The target is the ribonuclease VapC from Micrococcales, the toxin half of a toxin-antitoxin pair, and the binder is an 88-residue helical minibinder. Every structure here is a model and every verdict on binding comes from a computed interface score, so nothing below has been measured.

Target sequence: MAARESADARIGPPHRRNRSHHRREPDRGRVIYVDSCLVIYAVERDDDLGDRTRRVLAETDSPLAASPLVMLEAMVGPMRGRHAEAQMRMWSTFRRFEMLPVEPDAYLGAARLRARNPTLRTSDALHLAVAQLAGCSRLWTNDSRLAAIAPEFAVDALRSA

Starting design: DDDDKDRKKLKKAVKKVLKYIFKQLKKNGASAKDLFIARQFIQMLLEFLDDDPKLTKDEIKKYIKDFVEMFGLDPDLFDIVDDFLDDV

Predicted complex (target, then binder):
Amino acid sequence: MAARESADARIGPPHRRNRSHHRREPDRGRVIYVDSCLVIYAVERDDDLGDRTRRVLAETDSPLAASPLVMLEAMVGPMRGRHAEAQMRMWSTFRRFEMLPVEPDAYLGAARLRARNPTLRTSDALHLAVAQLAGCSRLWTNDSRLAAIAPEFAVDALRSA
Amino acid sequence: DDDDKDRKKLKKAVKKVLKYIFKQLKKNGASAKDLFIARQFIQMLLEFLDDDPKLTKDEIKKYIKDFVEMFGLDPDLFDIVDDFLDDV
Repeated sequence: MAARESADARIGPPHRRNRSHHRREPDRGRVIYVDSCLVIYAVERDDDLGDRTRRVLAETDSPLAASPLVMLEAMVGPMRGRHAEAQMRMWSTFRRFEMLPVEPDAYLGAARLRARNPTLRTSDALHLAVAQLAGCSRLWTNDSRLAAIAPEFAVDALRSA
Repeated sequence: DDDDKDRKKLKKAVKKVLKYIFKQLKKNGASAKDLFIARQFIQMLLEFLDDDPKLTKDEIKKYIKDFVEMFGLDPDLFDIVDDFLDDV
């Protein structure tokens, strides 16, 4: 469901919105999809890993995105523990992220990723598919195996810059 | 039974103040995402009121005020939270 959106007319006329395009489209707004582990580290860890994650997320100029799948995975712990403050911290964090839909096409995209990569977990495949279908420029994770599956798209954000 | 009556009064007052705050969110043009998140908070708090008899009025007031702050709503709402709950 990739609607072309962009109108960039330096001299010539623009085009926009919903059509076939010839544009050299940069990553629009350079949106970065953040997977669940980084969200969980940023909210729940009080150690070096948490500090590093919060720093990485705070220092980027790129807009951040997540999805209902990230919400599912991040909320299990706080809900199981019935921790009101932990749940509120997660919700506050989700407000700062663009929430991307998990469309039926993402499930088929995840199936194709798993067909090519038999050890890829369903959740990781869905993260990749959602981020790719939404046109995100990168997916940030701390799982180097996930980063290796899509090496120009998925990045282990906590490995040295 | 008197504890049940007090708890029901408290829950009723909590529902009223949460409805008021939710209306303020809608009036302020809150996004669909923010309204969804607000509903999750409301559901959580009402479930805790049903399930946790040790949850105090002061703790409930704190959570609701944190909710107001989370959405950047008018801090005058803090007084309204107090007004709804202090008489219960």

The starting design is modelled with its second and third helices against one patch of the target. That patch has a greasy core (M71, M88, W91, F94) with charged residues around it: R82, E85 and R95.

Helix 2 of the binder supplies F36, I37, Q40, F41, M44 and F48, which lie against the greasy core and its edges. K33 hydrogen-bonds to the target's backbone at R95 and F97, while D34 and D51 form salt bridges with R95 and R82. From helix 3, Y63 covers A84 and E85, K62 pairs with E85, D66 touches M88, and M70 and F71 sit near R95. Each step below tries replacements on the running best.

## Step 1: F36L, K62I, F71L

Three binder residues change together. F36 rests against the target's M71, K62 forms a salt bridge with E85, and F71 lies against R95. Is it correct to predict that the F36L, K62I, F71L variant outperforms the running best in binding the target?

Result: Incorrect; it is predicted to underperform by a wide margin, and the starting design remains the running best. The model gives no trustworthy placement for this variant, so there are no new contacts to read. One plausible factor is that isoleucine cannot replace lysine's charge opposite E85, but the three replacements can't be separated.

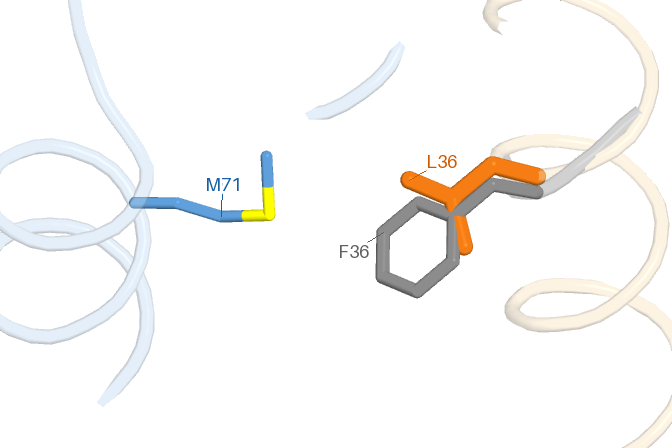
Close-up of F36L near the target's M71, with the old side chain in gray, the new one in orange and the target in blue; the variant is laid onto the earlier design's pose. Each close-up shows one of several predicted models, with close polar atoms joined by dashes; some don't hold up in repeat predictions, and the text doesn't count them.

## Step 2: F41Y

F41, in the middle of helix 2, sits against the target's M88 and W91. The replacement keeps the aromatic ring and adds a hydroxyl group. Does F41Y improve predicted binding, or is it a liability?

Result: It's a liability, with predicted binding plainly worse, so F41 stays. Y41 still meets M88 but no longer W91. Elsewhere, K33 loses M99 while F48 picks up H83. The likely reason is that a polar hydroxyl fits poorly in such a greasy spot.

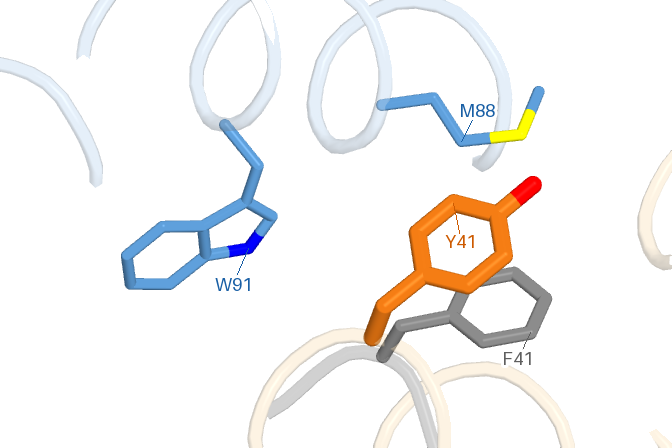
Close-up of F41Y beside the target's M88 and W91.

## Step 3: Y63W

Y63, on helix 3, covers the target's A84 and E85. The replacement swaps one aromatic residue for a larger one. Before I put Y63W on the order sheet, tell me: is it predicted to hurt binding to the target?

Result: No, it is actually predicted to help, and Y63W joins the running best. W63 keeps A84 and trades E85 for M88. A broader, greasier ring meeting a greasy methionine probably accounts for the gain.

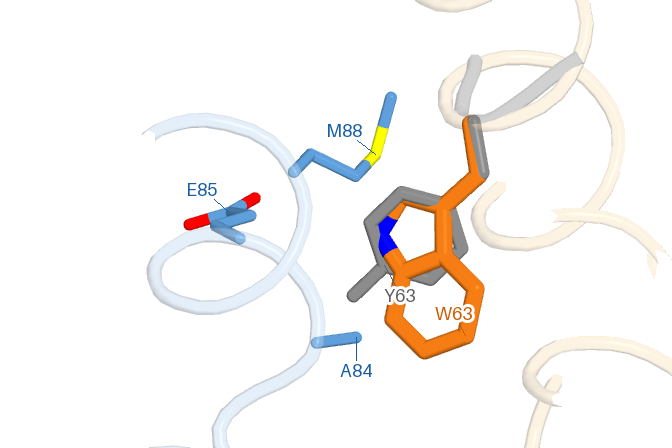
Close-up of Y63W beside the target's A84, E85 and M88.

## Step 4: D34R, I37S, Q40R

All three positions are on helix 2. D34 forms a salt bridge with the target's R95, I37 nestles among W91, F94 and R95, and Q40 lies against W91. Is it correct to predict that the D34R, I37S, Q40R variant outperforms the running best?

Result: Incorrect; it is predicted to fall far behind, and the running best is unchanged. Again the modelled pose is too uncertain to supply contacts. D34R would set a positive charge where a negative one had faced R95, which probably contributes, though the share of each replacement is unknown.

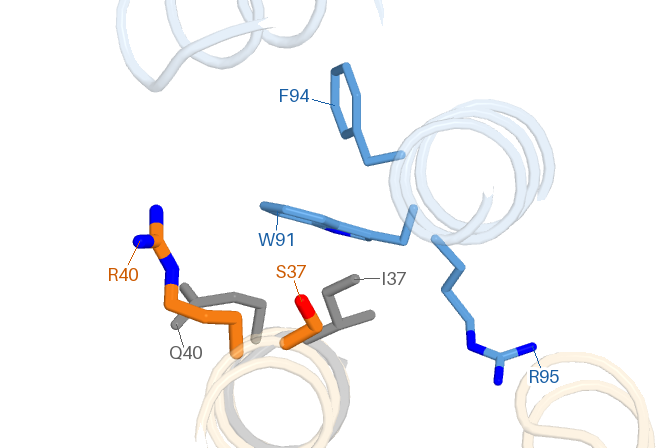
Close-up of I37S and Q40R near the target's W91, F94 and R95, with the variant laid onto the earlier design's pose.

## Step 5: K33Q, F48Q, D66N

K33 hydrogen-bonds to the target's backbone at R95 and F97 and lies along R95. F48 covers R82 and A84, and D66 touches M88. Does this trio improve predicted binding, or is it a liability?

Result: It's a liability; predicted binding drops plainly, and none of the three is kept. Q33 finds backbone hydrogen bonds at F94, F97 and M99 and also touches M99. Q48 holds A84 and bonds to R82's backbone, while N66 has no lasting contact. The contacts show both gains and losses, so they don't settle which replacement costs the most.

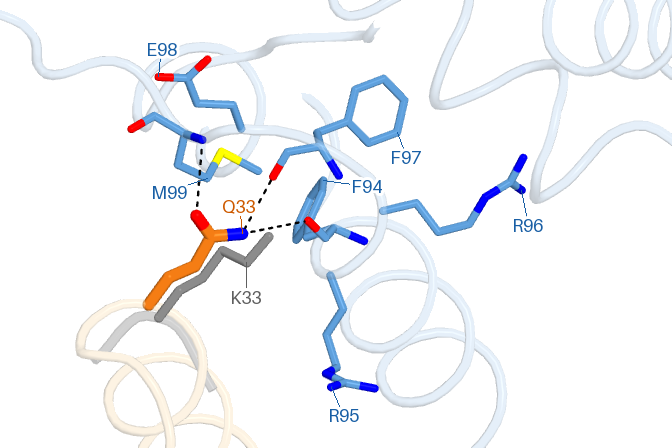
Close-up of K33Q near the target's stretch from F94 to M99.

## Step 6: F41L, F48Q, D66P

In the running best, F41 meets the target's M88, F48 covers R82 and A84, and D66 touches M88. Before I put F41L, F48Q, D66P on the order sheet, tell me: is the trio predicted to hurt binding to the target?

Result: No, it's essentially neutral by prediction, and with no gain the running best stands. L41 reaches both M88 and W91, Q48 keeps A84 and bonds to R82's backbone, and P66 still touches M88. The greasy contacts largely survive, which may be why the prediction hardly moves.

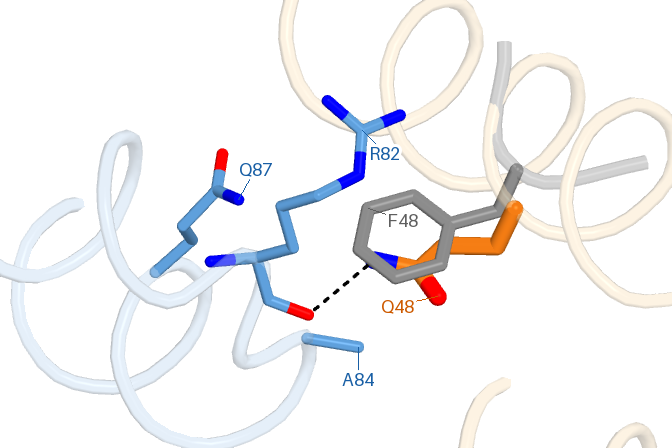
Close-up of F48Q beside the target's R82, A84 and Q87.

## Step 7: D51N, W63F, F71L

D51 has only a light contact with the target's R82 in the running best. W63 covers A84 and M88, and F71 sits against R95. Is it correct to predict that the D51N, W63F, F71L variant outperforms the running best?

Result: Incorrect; the predicted loss is large, and the running best holds. F63 keeps A84 but loses M88, N51 touches R82 as lightly as before, and L71 retains only a backbone hydrogen bond to R95. Nearby, I37 loses F94 and M44 loses A84, though M70 gains M88. Smaller side chains at 63 and 71 probably leave less greasy surface covered, but the step can't divide the blame.

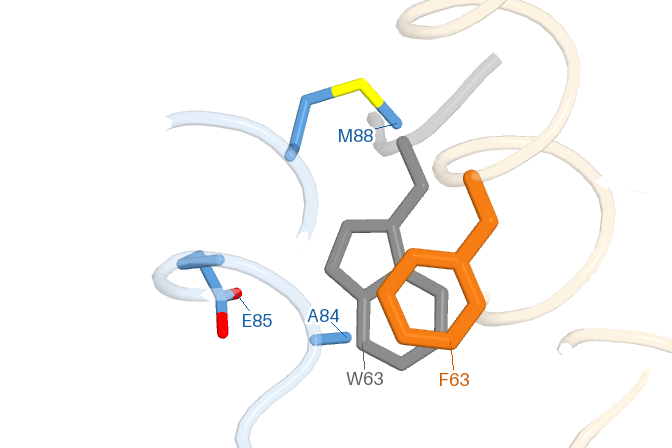
Close-up of W63F beside the target's A84, E85 and M88.

## Step 8: I37M, M44Q, M70E

I37 nestles among the target's W91, F94 and R95, and M44 lies against A84 and Q87. M70 covers W91, S92 and R95, and its backbone hydrogen-bonds to R95. Does this trio improve predicted binding, or is it a liability?

Result: It's a liability, and a large one by prediction, so all three original residues stay. No dependable pose comes out of the model. M44Q and M70E both put polar groups where greasy ones had been, a likely part of the problem, though no single replacement is isolated.

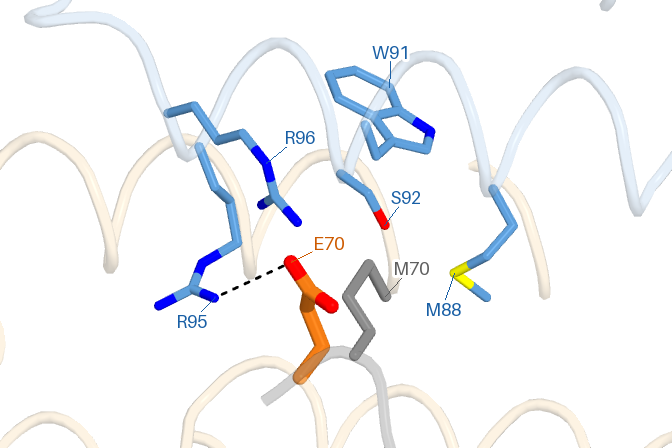
Close-up of M70E near the target's M88, W91, S92, R95 and R96, with the variant laid onto the earlier design's pose.

## Step 9: V14A, F41V, F48Q

V14 is on helix 1 and has no steady contact with the target. F41 meets M88, and F48 covers R82 and A84. Before I put V14A, F41V, F48Q on the order sheet, tell me: is the trio predicted to hurt binding to the target?

Result: No, it is actually predicted to help, and all three replacements enter the running best. V41 touches both M88 and W91, Q48 bonds to R82's backbone while keeping A84, and M70 gains M88. A14 still touches nothing on the target. The added greasy contacts and the new hydrogen bond fit the gain, but credit belongs to the set.

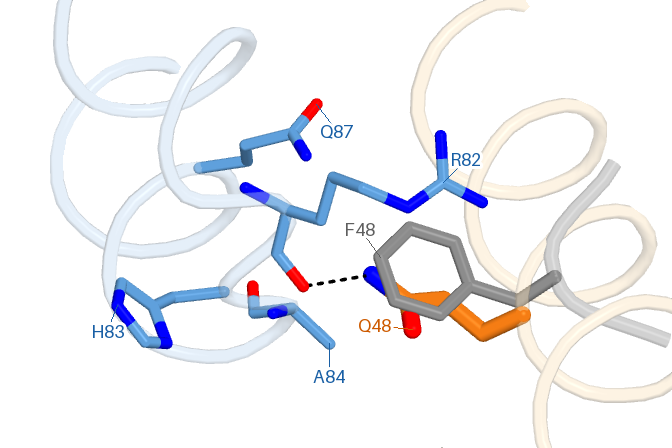
Close-up of F48Q beside the target's R82, H83, A84 and Q87.

## Step 10: D66N

D66, on helix 3, just grazes the target's M88. The replacement removes its charge and changes little else. Is it correct to predict that the D66N variant outperforms the running best?

Result: Incorrect; predicted performance is on par, and D66 stays. N66 settles more firmly against M88. Methionine carries no charge, so losing one here plausibly matters little.

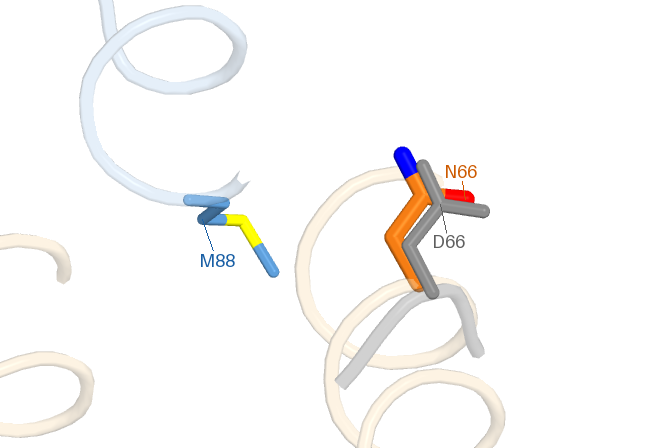
Close-up of D66N beside the target's M88.

## Step 11: D34Y

D34 holds a salt bridge with the target's R95. The replacement gives up the negative charge for a large aromatic ring. Does D34Y improve predicted binding, or is it a liability?

Result: It's a liability, plainly worse by prediction, and D34 is retained. Y34 still lies against R95, M70's backbone gains a hydrogen bond to S92, and F71 also reaches S92. These additions don't make up the difference, probably because the ring can't replace a charge pair with arginine.

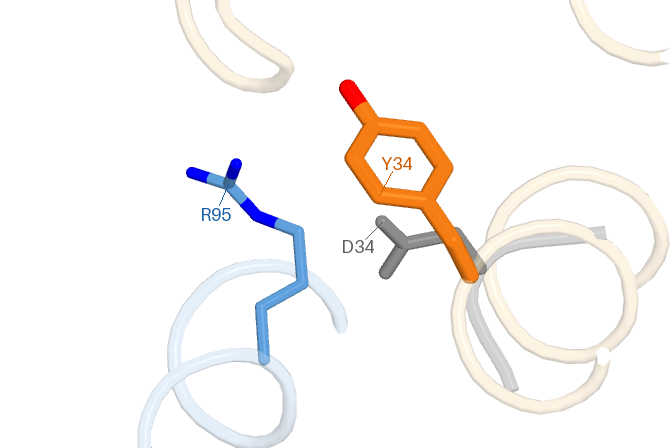
Close-up of D34Y beside the target's R95.

## Step 12: Q48E, F67S, F71W

Q48 hydrogen-bonds to the backbone of the target's R82 and touches A84. F67 has only a faint contact with M88, and F71 lies against R95. Before I put Q48E, F67S, F71W on the order sheet, tell me: is the trio predicted to hurt binding to the target?

Result: Yes, predicted binding suffers badly, and the running best is kept. E48 forms a salt bridge with R82 but gives up the backbone bond and A84. S67 and W71 keep roughly the contacts their predecessors had. The listed contacts don't fully explain so large a drop.

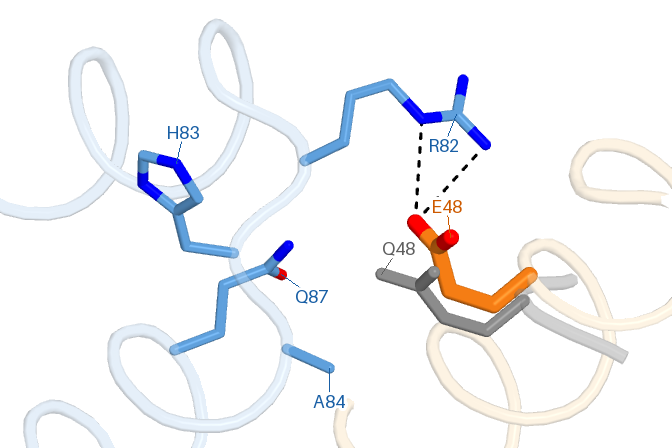
Close-up of Q48E beside the target's R82, H83, A84 and Q87.

## Step 13: F67W

F67, on helix 3, makes only that faint contact with the target's M88. Here it changes alone, to a bulkier aromatic residue. Is it correct to predict that the F67W variant outperforms the running best?

Result: Incorrect; it is predicted to underperform heavily, so F67 remains. W67 grazes M88 just as F67 did, and no other contact shifts. The interface therefore doesn't explain the loss. The extra bulk may disturb the binder itself, but that is a guess.

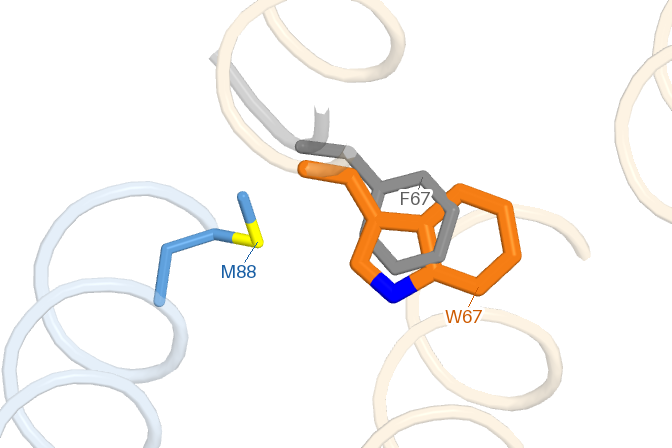
Close-up of F67W near the target's M88.

## Step 14: D34A

D34 and its salt bridge with the target's R95 come up again, this time with a small, uncharged replacement. Does D34A improve predicted binding, or is it a liability?

Result: It's a liability, with a large predicted loss, and D34 stays in place. A34 has no steady contact with the target. K62 gains a salt bridge with E85, yet that doesn't compensate. Losing the negative charge opposite R95 is the likely cause.

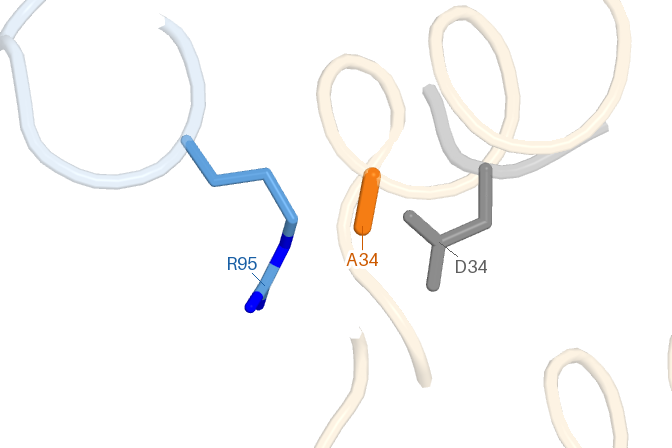
Close-up of D34A near the target's R95.

## Step 15: D66K

D66 grazes the target's M88, with the acidic E85 not far off. The replacement reverses the charge at this position. Before I put D66K on the order sheet, tell me: is it predicted to hurt binding to the target?

Result: No, it's essentially neutral by prediction, and the running best doesn't change. K66 forms a salt bridge with E85, as opposite charges should, but leaves M88. The two effects may cancel.

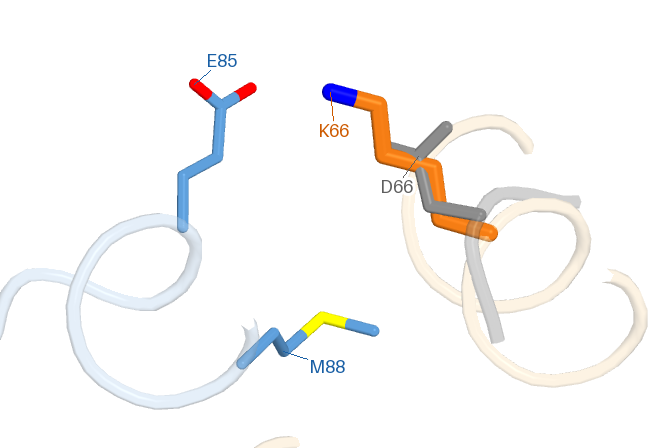
Close-up of D66K near the target's E85 and M88.

## Step 16: D51E

D51, toward the end of helix 2, touches the target's R82 and forms a salt bridge with it. Glutamate has the same charge on a longer side chain. Is it correct to predict that the D51E variant outperforms the running best?

Result: Incorrect; predicted performance is on par, and D51 is kept. E51 preserves the salt bridge, and W63 gains a hydrogen bond to E85. Keeping the negative charge next to arginine probably explains the even result.

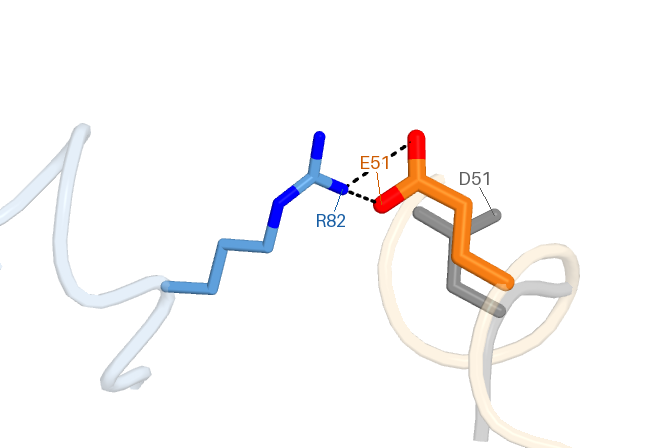
Close-up of D51E beside the target's R82.

## Step 17: D34Y, Q48K, F71D

D34 pairs with the target's R95, Q48 bonds to R82's backbone and touches A84, and F71 lies against R95. Does this trio improve predicted binding, or is it a liability?

Result: It's a liability, far worse by prediction, and the running best stands. Y34 rests against R95, and D71 forms a new salt bridge with it. K48 keeps A84 but loses the bond to R82, while V41 and M70 both lose M88. Lysine and arginine are both positive, so K48 probably sits uneasily near R82, though the step doesn't isolate it.

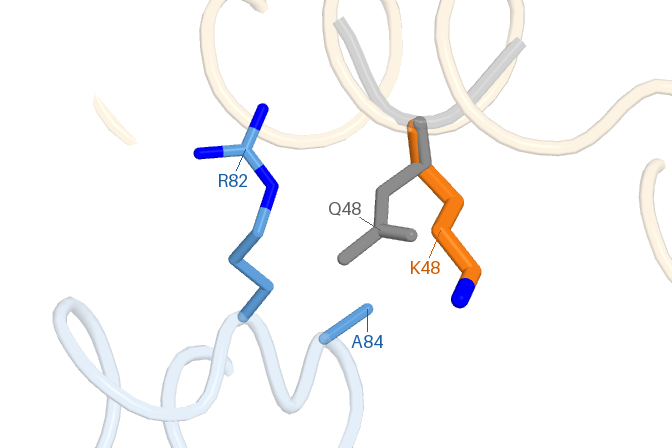
Close-up of Q48K near the target's R82 and A84, with the old binder laid onto the new pose.

## The overall best

The best design is the one reached at step 9, carrying V14A, F41V, F48Q and Y63W. It is predicted to bind far more strongly than the starting design, and its modelled interface is confident.

Final design: DDDDKDRKKLKKAAKKVLKYIFKQLKKNGASAKDLFIARQVIQMLLEQLDDDPKLTKDEIKKWIKDFVEMFGLDPDLFDIVDDFLDDV

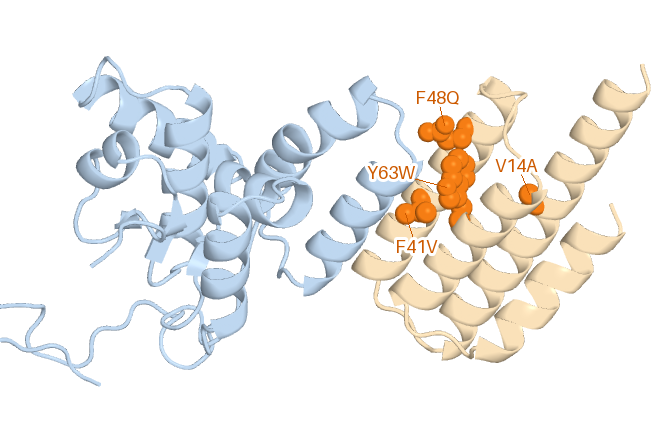
The whole final complex, with the target in pale blue, the binder in pale orange and the side chains that differ from the start as orange spheres.

## What this target wants from a binder

The predictions favor a greasy stripe on helix 2 facing the target's M71, M88, W91 and F94. F36, I37, V41 and M44 provide it, with Q40 also against W91. At 41, tyrosine alone is predicted to be worse, while leucine and valine appear in sets that come out even or better. Polar replacements at 37 and 44 occur only in sets that do badly, so caution there is sensible but not proven.

Charge matters at the edges. Position 34 wants a negative side chain for R95: tyrosine and alanine each lose on their own, and arginine sits in a failing set. Position 51 accepts aspartate or glutamate beside R82. At 48, glutamine features in the improved set, but also in an even one and a worse one, so its own value is unsettled. Glutamate and lysine there appear only in sets with large losses.

On helix 3, position 63 favors tryptophan over tyrosine, the clearest single gain. F67 is best left alone despite its faint contact, since tryptophan there costs a great deal. M70 and F71 are also worth keeping, though their replacements were only tried in company. Position 66 is forgiving: asparagine and lysine each come out neutral.

Above all, the predictions advise against giving up the negative charge opposite R95, or assuming that a new salt bridge will pay for what it displaces.